Researcher: A tyrosine sits in a loop at the heart of this site on bacterial NADH-quinone oxidoreductase subunit NuoE. The target sequence is MCNCGEKVQDMRYVTLDKMLDKYRDTNGKIIPALQETQDIFGYIPEDAIKMIASTLKIPSSEVYGVVTFYGQFHLQVRGKNIIRVCTGTACHVQGGGKILESINKTLGLAGGNMTTEDLLFTVEPVACLGACGMAPVIMVNEDAYGRVSPDDVPEILARYREKDGEEKCIA

The starting design, an 84-residue minibinder, is GPEEEEYEELDEILWEPYYLHKEIMRMVESGSRDSRKKRRLKRRFERIMRKFDRLREKYKYSKNKKFLENMYRNFKSNEAYFNQ

Co-folded model of the target and the binder:
Amino acid sequence: MCNCGEKVQDMRYVTLDKMLDKYRDTNGKIIPALQETQDIFGYIPEDAIKMIASTLKIPSSEVYGVVTFYGQFHLQVRGKNIIRVCTGTACHVQGGGKILESINKTLGLAGGNMTTEDLLFTVEPVACLGACGMAPVIMVNEDAYGRVSPDDVPEILARYREKDGEEKCIA
Amino acid sequence: GPEEEEYEELDEILWEPYYLHKEIMRMVESGSRDSRKKRRLKRRFERIMRKFDRLREKYKYSKNKKFLENMYRNFKSNEAYFNQ
């Protein structure tokens, strides 16, 4: 099902507003408010910070401070698909570094950028995925891919572009 | 209920570490060598660490276990300031 009306109205803010109703008569529930906000958006937008602050009667600068201090809350958008790539020593010997290079090349990521401009992918290097026997291993969301060669990467990632395209409106 | 109590306790342990960290950073950034204040900050740090230890044990099977462990790890990193 396609929703081409996002530019006119972002339904995630409607969802957020309804969610915040349950906190209007309570004090100090910032953690569940932030957690649910991040579940809705994938990160904490500045406008959401303002809504949370207003609802909980906390200065927005204090909400911002909490979000920036604790690394579990993200102030910046993360891509729809999260690619985890093992960069630990064991995986590096099996070619894990070349896999990360192929991912960055395939996605056009440079200069330490970890999220594509179209917001479709975020790349997270991790020390170990726990599947070194199948190295090199990558995960896309919950999907694990073992014994990946650099040449496999574009095809693997293309699957997630095709699935996303099916959900977009046809102009 | 029990879930509301959990979030109340997590909310309480969220703010104290944040404010103490800000005070530690002010000491670092100013180059302050005020040993009396550093000792008071250390006592607060140790008290908060004990509160973390209690809550980590109490909520070791909670859906918020990972969140609580991450808060603890983040706050524990301030220990380096007191070991100098």

How do they meet?

Modeller: All structures and outcomes here are computed, with none measured by experiment. That tyrosine is the target's Y70. From the binder's first helix, L14 lies against it, W15 covers target I30, I58, E62 and V66, and Y18 rests on target G65 and F69. From the third helix, M71 meets target Y70, and F67 meets target I31, Q72 and F73.

Researcher: Should the binder edits I13L and N78D be avoided?

Modeller: No, together they boost predicted binding and are carried forward. Residue 13, in the first helix, only grazes target Y70 either way, and residue 78, in the third, has no lasting contact. Binder N74 gains packing on target Y70 but loses a hydrogen bond to target F69's backbone, while binder E8 loses its salt bridge to target K29. These shifts don't clearly explain the gain.

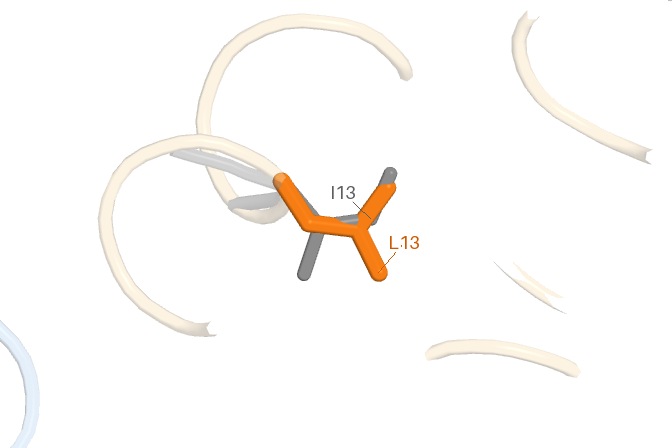
I13L, with the old binder laid onto the new pose, the old side chain gray and the new orange; target residues, blue in close-ups, are too distant to be drawn. Only one of the repeated predictions is pictured each time, with dashes for its possible hydrogen bonds; a bond that most other predictions lack is treated as absent in the text.

Researcher: If we introduced Y7H and Y18F, should we expect the binder to improve?

Modeller: No, expect a decline. In the first helix, Y7 packs on target I31 and P32 and hydrogen-bonds to target Q35, whereas the smaller histidine holds no steady contact. F18 keeps the tyrosine's packing on target G65, V66 and F69. That points toward position 7, though neither edit is tested alone.

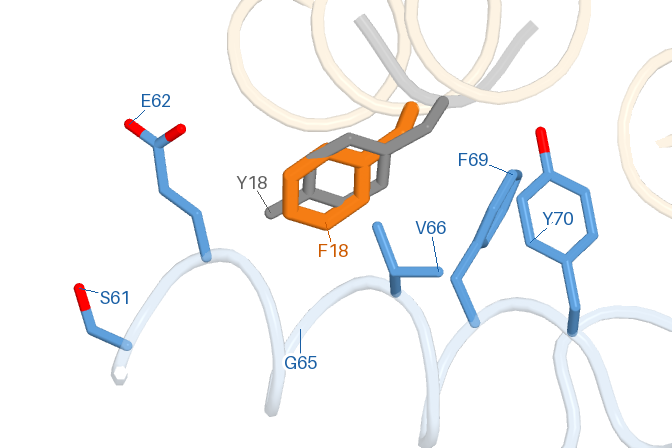
Y18F beside target S61, E62, G65, V66, F69 and Y70.

Researcher: Do N64F and N74Y leave the predicted affinity intact?

Modeller: No, predicted affinity drops. In a binder loop, F64 replaces a hydrogen bond to target Q35 with packing. Y74 reaches beyond target Y70 to F69, A127 and C128. Other contacts appear, including binder M25 on target H92, but binder Y7 comes off target I31. The bulky rings may shift the binder into a broader but poorer fit.

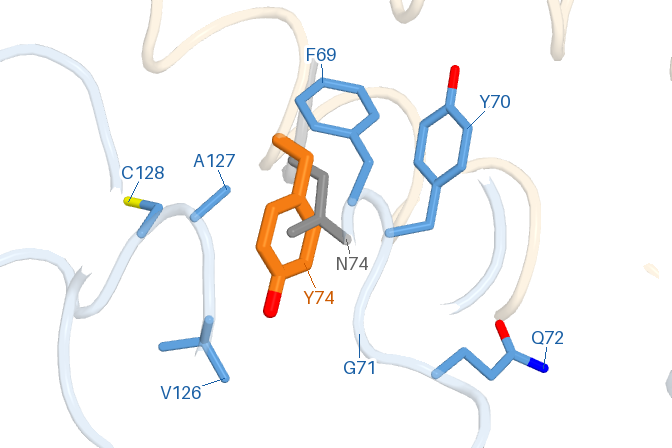
N74Y among target F69, Y70, G71, Q72, V126, A127 and C128.

Researcher: Describe how the Y18N, N64L variant binds compared with the best design so far.

Modeller: It is predicted to bind far more weakly, and its placement is too uncertain to read new contacts. Asparagine is short and polar, a poor substitute for a ring covering target G65, V66 and F69. Leucine's side chain cannot make N64's hydrogen bond to target Q35. Either loss could contribute.

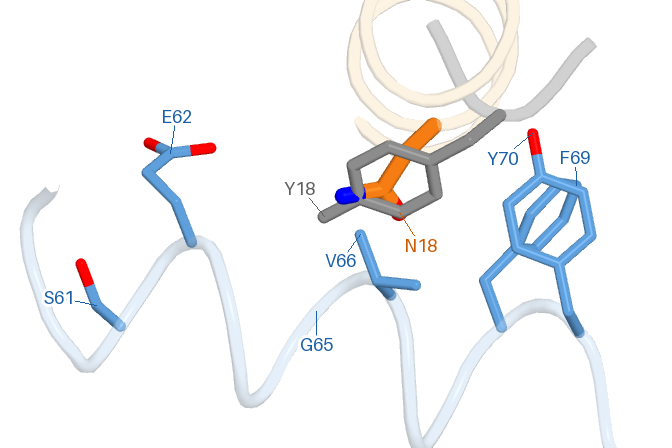
Y18N with target S61, E62, G65, V66, F69 and Y70.

Researcher: Should M25E and F67H be avoided?

Modeller: As a pair, yes: predicted binding falls sharply, and no reliable arrangement emerges. M25, in the first helix, only brushes target T89, while F67 packs on target I31, Q72 and F73. A polar histidine may suit that largely greasy patch badly, though the new charge at 25 could also matter.

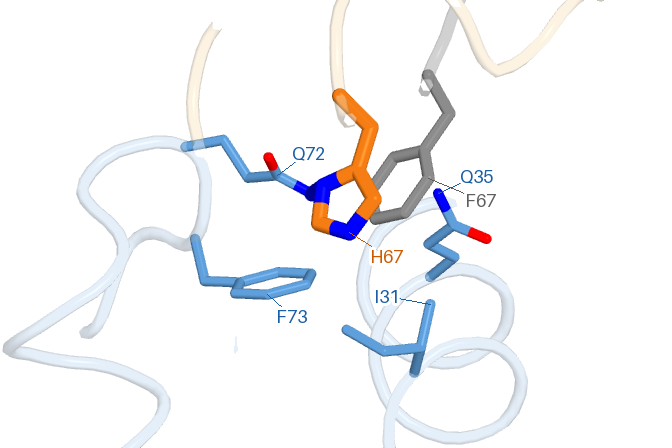
F67H next to target I31, Q35, Q72 and F73.

Researcher: With E8S and M71H, should we expect an improvement?

Modeller: No, expect a steep decline, with no trustworthy model of the complex. E8 by now only skims target G28 and K29, whereas M71 packs on target Y70. Flexible, nonpolar methionine can mould itself to an aromatic ring, and a stiffer, polar histidine perhaps cannot. Serine also favors helices less than glutamate does, so the cause is unsettled.

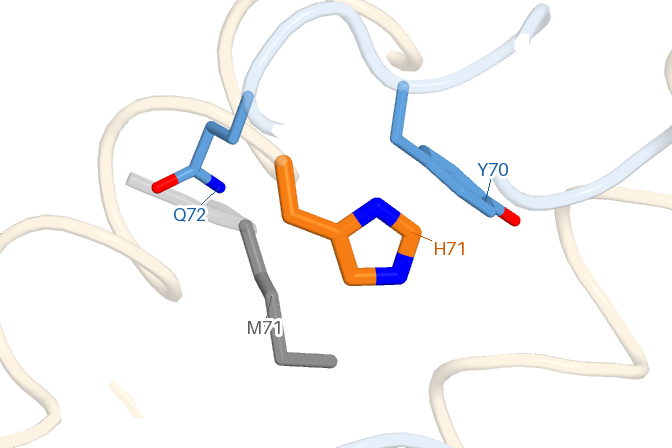
M71H near target Y70 and Q72.

Researcher: Do N74S and N83K leave the modelled affinity intact?

Modeller: It actually increases in the prediction, and this becomes the best design so far. Where N74 only packs on target Y70, S74 packs on target F69 and Y70 and hydrogen-bonds to F69's backbone. A small hydroxyl plausibly fits close against this stretch. Residue 83, near the binder's end, makes no stable contact either way, but may contribute indirectly. The gain comes although binder N64 loses its bond to target Q35.

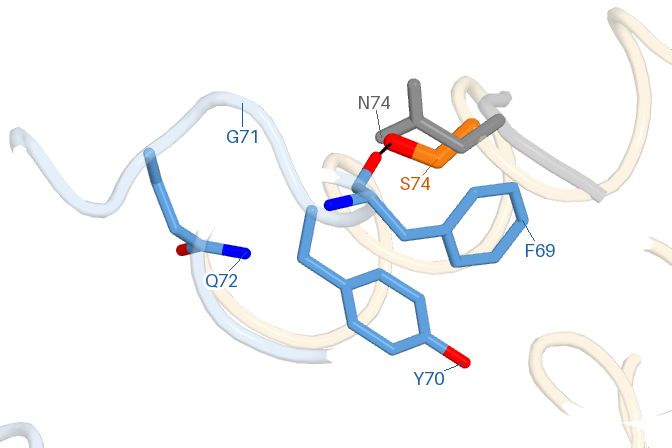
N74S against target F69, Y70, G71 and Q72.

Researcher: How does the Y19F, S74G variant compare with that design?

Modeller: It is predicted to bind much more weakly. Each edit removes a hydroxyl. In the first helix, F19 packs on target E62 but cannot hydrogen-bond to it as Y19 does. G74 gives up serine's bond and packing, hardly reaching target F69, and binder P17 also leaves that ring. Both lost bonds may matter, and glycine could loosen the third helix.

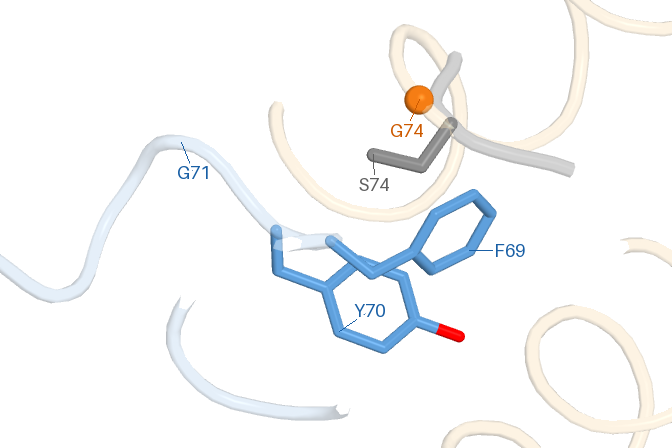
S74G beside target F69, Y70 and G71.

Researcher: Should Y18D and F67Y be avoided?

Modeller: Together, yes: predicted binding drops steeply, leaving no dependable pose. Aspartate puts a short, charged group where a ring covers target G65, V66 and F69, near the acidic E62. Y67 adds a hydroxyl to a ring that packs on target I31, Q72 and F73. Both variants with a small polar residue at 18 fare badly, which suggests a need for the ring, though each carries a second edit.

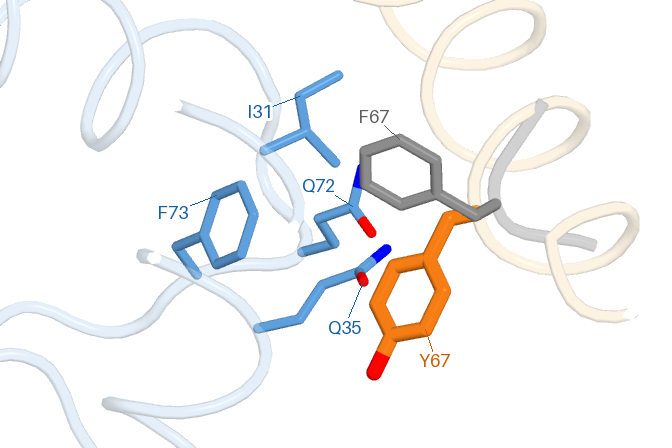
F67Y with target I31, Q35, Q72 and F73.

Researcher: If we introduced D11E and P17G, should we expect the binder to improve?

Modeller: Yes, improvement is expected, and both first-helix edits are kept. D11 packs along target G28 to I31 and hydrogen-bonds to the backbone of K29, I30 and I31. The longer E11 keeps the bonds to target K29 and I30 and packs on G28 and I30. G17 barely reaches target F69 and Y70, where proline packs on F69. Binder Y18 gains a hydrogen bond from its backbone to target Y70, while binder Y7 loses its bond to target Q35. Removing proline may let the helix settle better, but the two edits can't be separated.

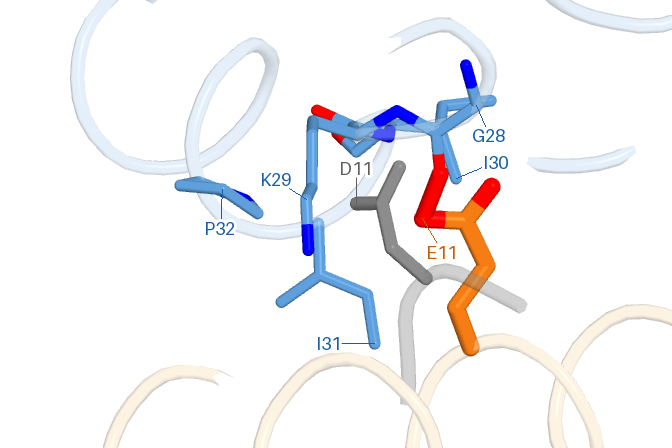
D11E alongside target G28, K29, I30, I31 and P32.

Researcher: Do S77M and Y81Q leave the predicted affinity intact?

Modeller: Yes, it is about the same, so the best design so far stands. Late in the third helix, S77 packs on target C128 and Y81 on target T89. Neither replacement keeps a steady contact, which suggests that this edge contributes little.

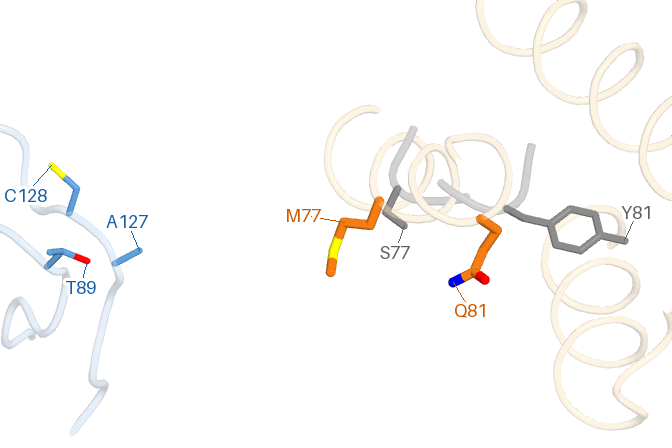
S77M and Y81Q near target T89, A127 and C128.

Researcher: Describe how the W15F, M71V variant binds compared with the best design so far.

Modeller: It is predicted to bind more weakly. Tryptophan spans target I30, I58, E62 and V66, while the smaller phenylalanine reaches only I30 and V66. V71 still packs on target Y70, and binder E8 picks up target N27. Reduced coverage at 15 is a plausible cause, although the short, branched valine may also fit its helix less well.

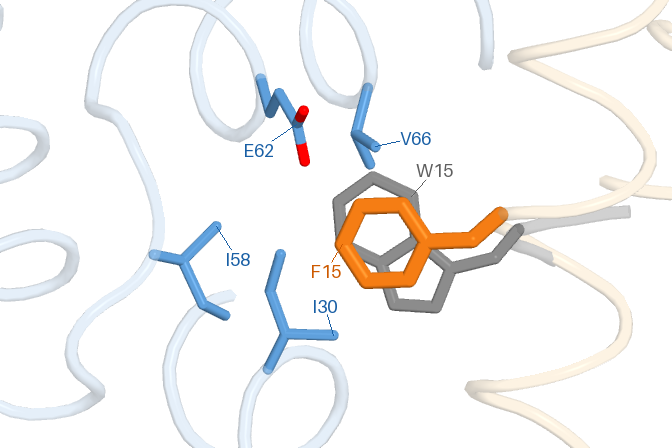
W15F facing target I30, I58, E62 and V66.

Researcher: Should E8R and F67L be avoided?

Modeller: Not necessarily; the pair is predicted to be neutral and isn't carried forward. Residue 8 has no lasting contact with either charge. L67 keeps only target Q72, losing I31, Q35 and F73, while binder Y7 and N64 regain hydrogen bonds to target Q35. Those bonds may compensate. Position 67 seems able to take a nonpolar substitute, whereas both variants with a more polar ring there fare poorly.

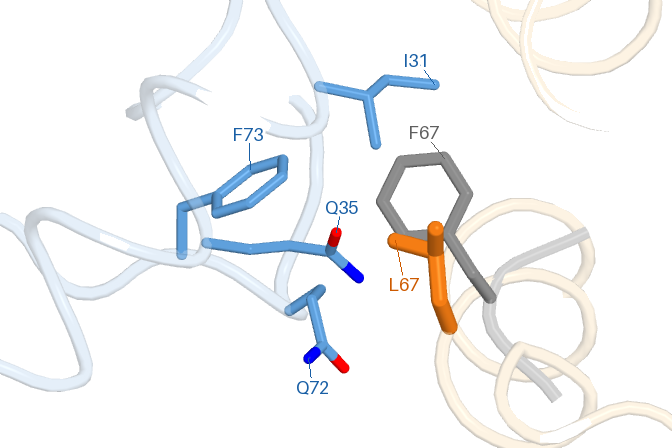
F67L beside target I31, Q35, Q72 and F73.

Researcher: Would we expect E29Q and Y81M to improve the binder?

Modeller: No, expect no meaningful change, so neither is kept. Binder residue 29, in the first helix, holds no steady contact in either form. M81 loses the tyrosine's packing on target T89, again suggesting that this contact is dispensable.

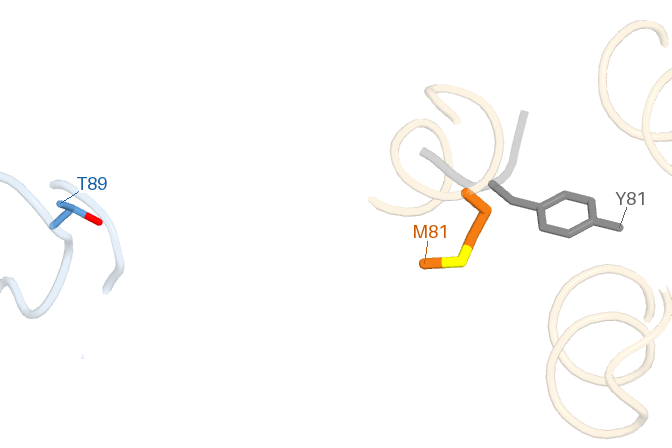
Y81M near target T89.

Researcher: Do I24V and D78E leave the computed affinity intact?

Modeller: Yes, it is predicted to hold, and the best design so far is unchanged. In the first helix, V24 gives up a glancing contact with target T89. The longer E78 packs on target F69, where aspartate only grazes F69 and T89, but this extra reach brings no evident benefit.

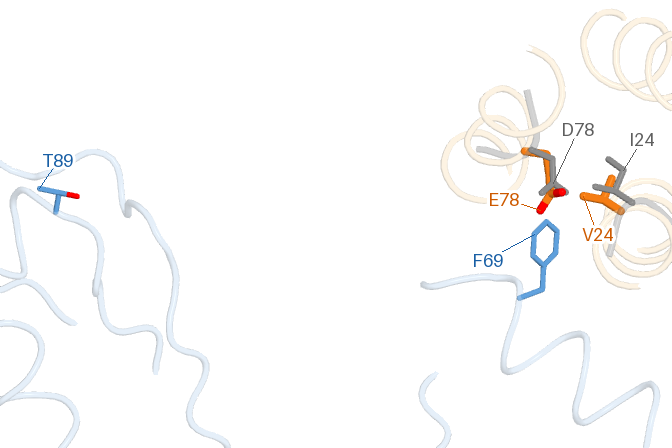
D78E and I24V with target F69 and T89.

Researcher: Which design is best overall?

Modeller: The one carrying I13L, N78D, N74S, N83K, D11E and P17G. It is predicted to bind far better than the start, with a confidently modelled interface. Its sequence is GPEEEEYEELEELLWEGYYLHKEIMRMVESGSRDSRKKRRLKRRFERIMRKFDRLREKYKYSKNKKFLENMYRSFKSDEAYFKQ

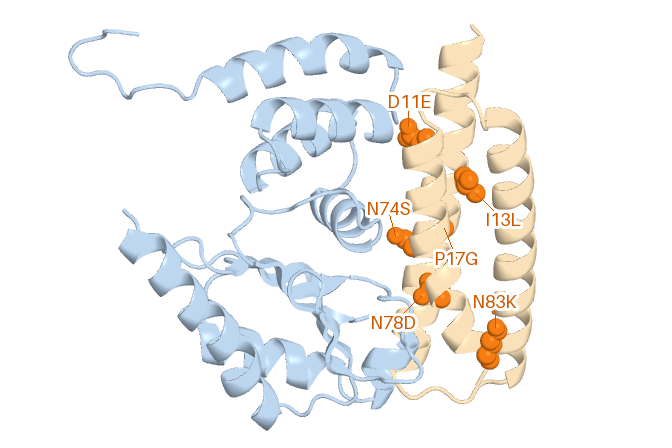
The whole final complex, with the target pale blue, the binder pale orange and side chains that differ from the start as orange spheres.

Researcher: What does this target want from a binder?

Modeller: Since the edits come in pairs, preferences at single positions are inferences. The predictions favor a nonpolar, largely aromatic core: binder Y7 on target I31 and P32, W15 across target I30, I58 and V66, and a ring at 18 over target G65, V66 and F69. Binder L14 and M71 pack on target Y70, and position 67 takes phenylalanine or possibly leucine.

Around that core, they favor well-placed polar groups. Binder E11 bonds to the backbone of target K29 and I30, Y19 and K22 engage target E62, and the small S74 bonds to the target backbone, at G71 in the final model. Glycine at 17, paired with E11, is preferred to proline. Binder positions 24, 29, 77 and 81 look tolerant.

The predictions argue against shrinking the rings at 7, 15 and 18, putting more polar side chains at 67 or 71, removing the hydroxyls at 19 and 74 together, and crowding 64 and 74 with bulky rings.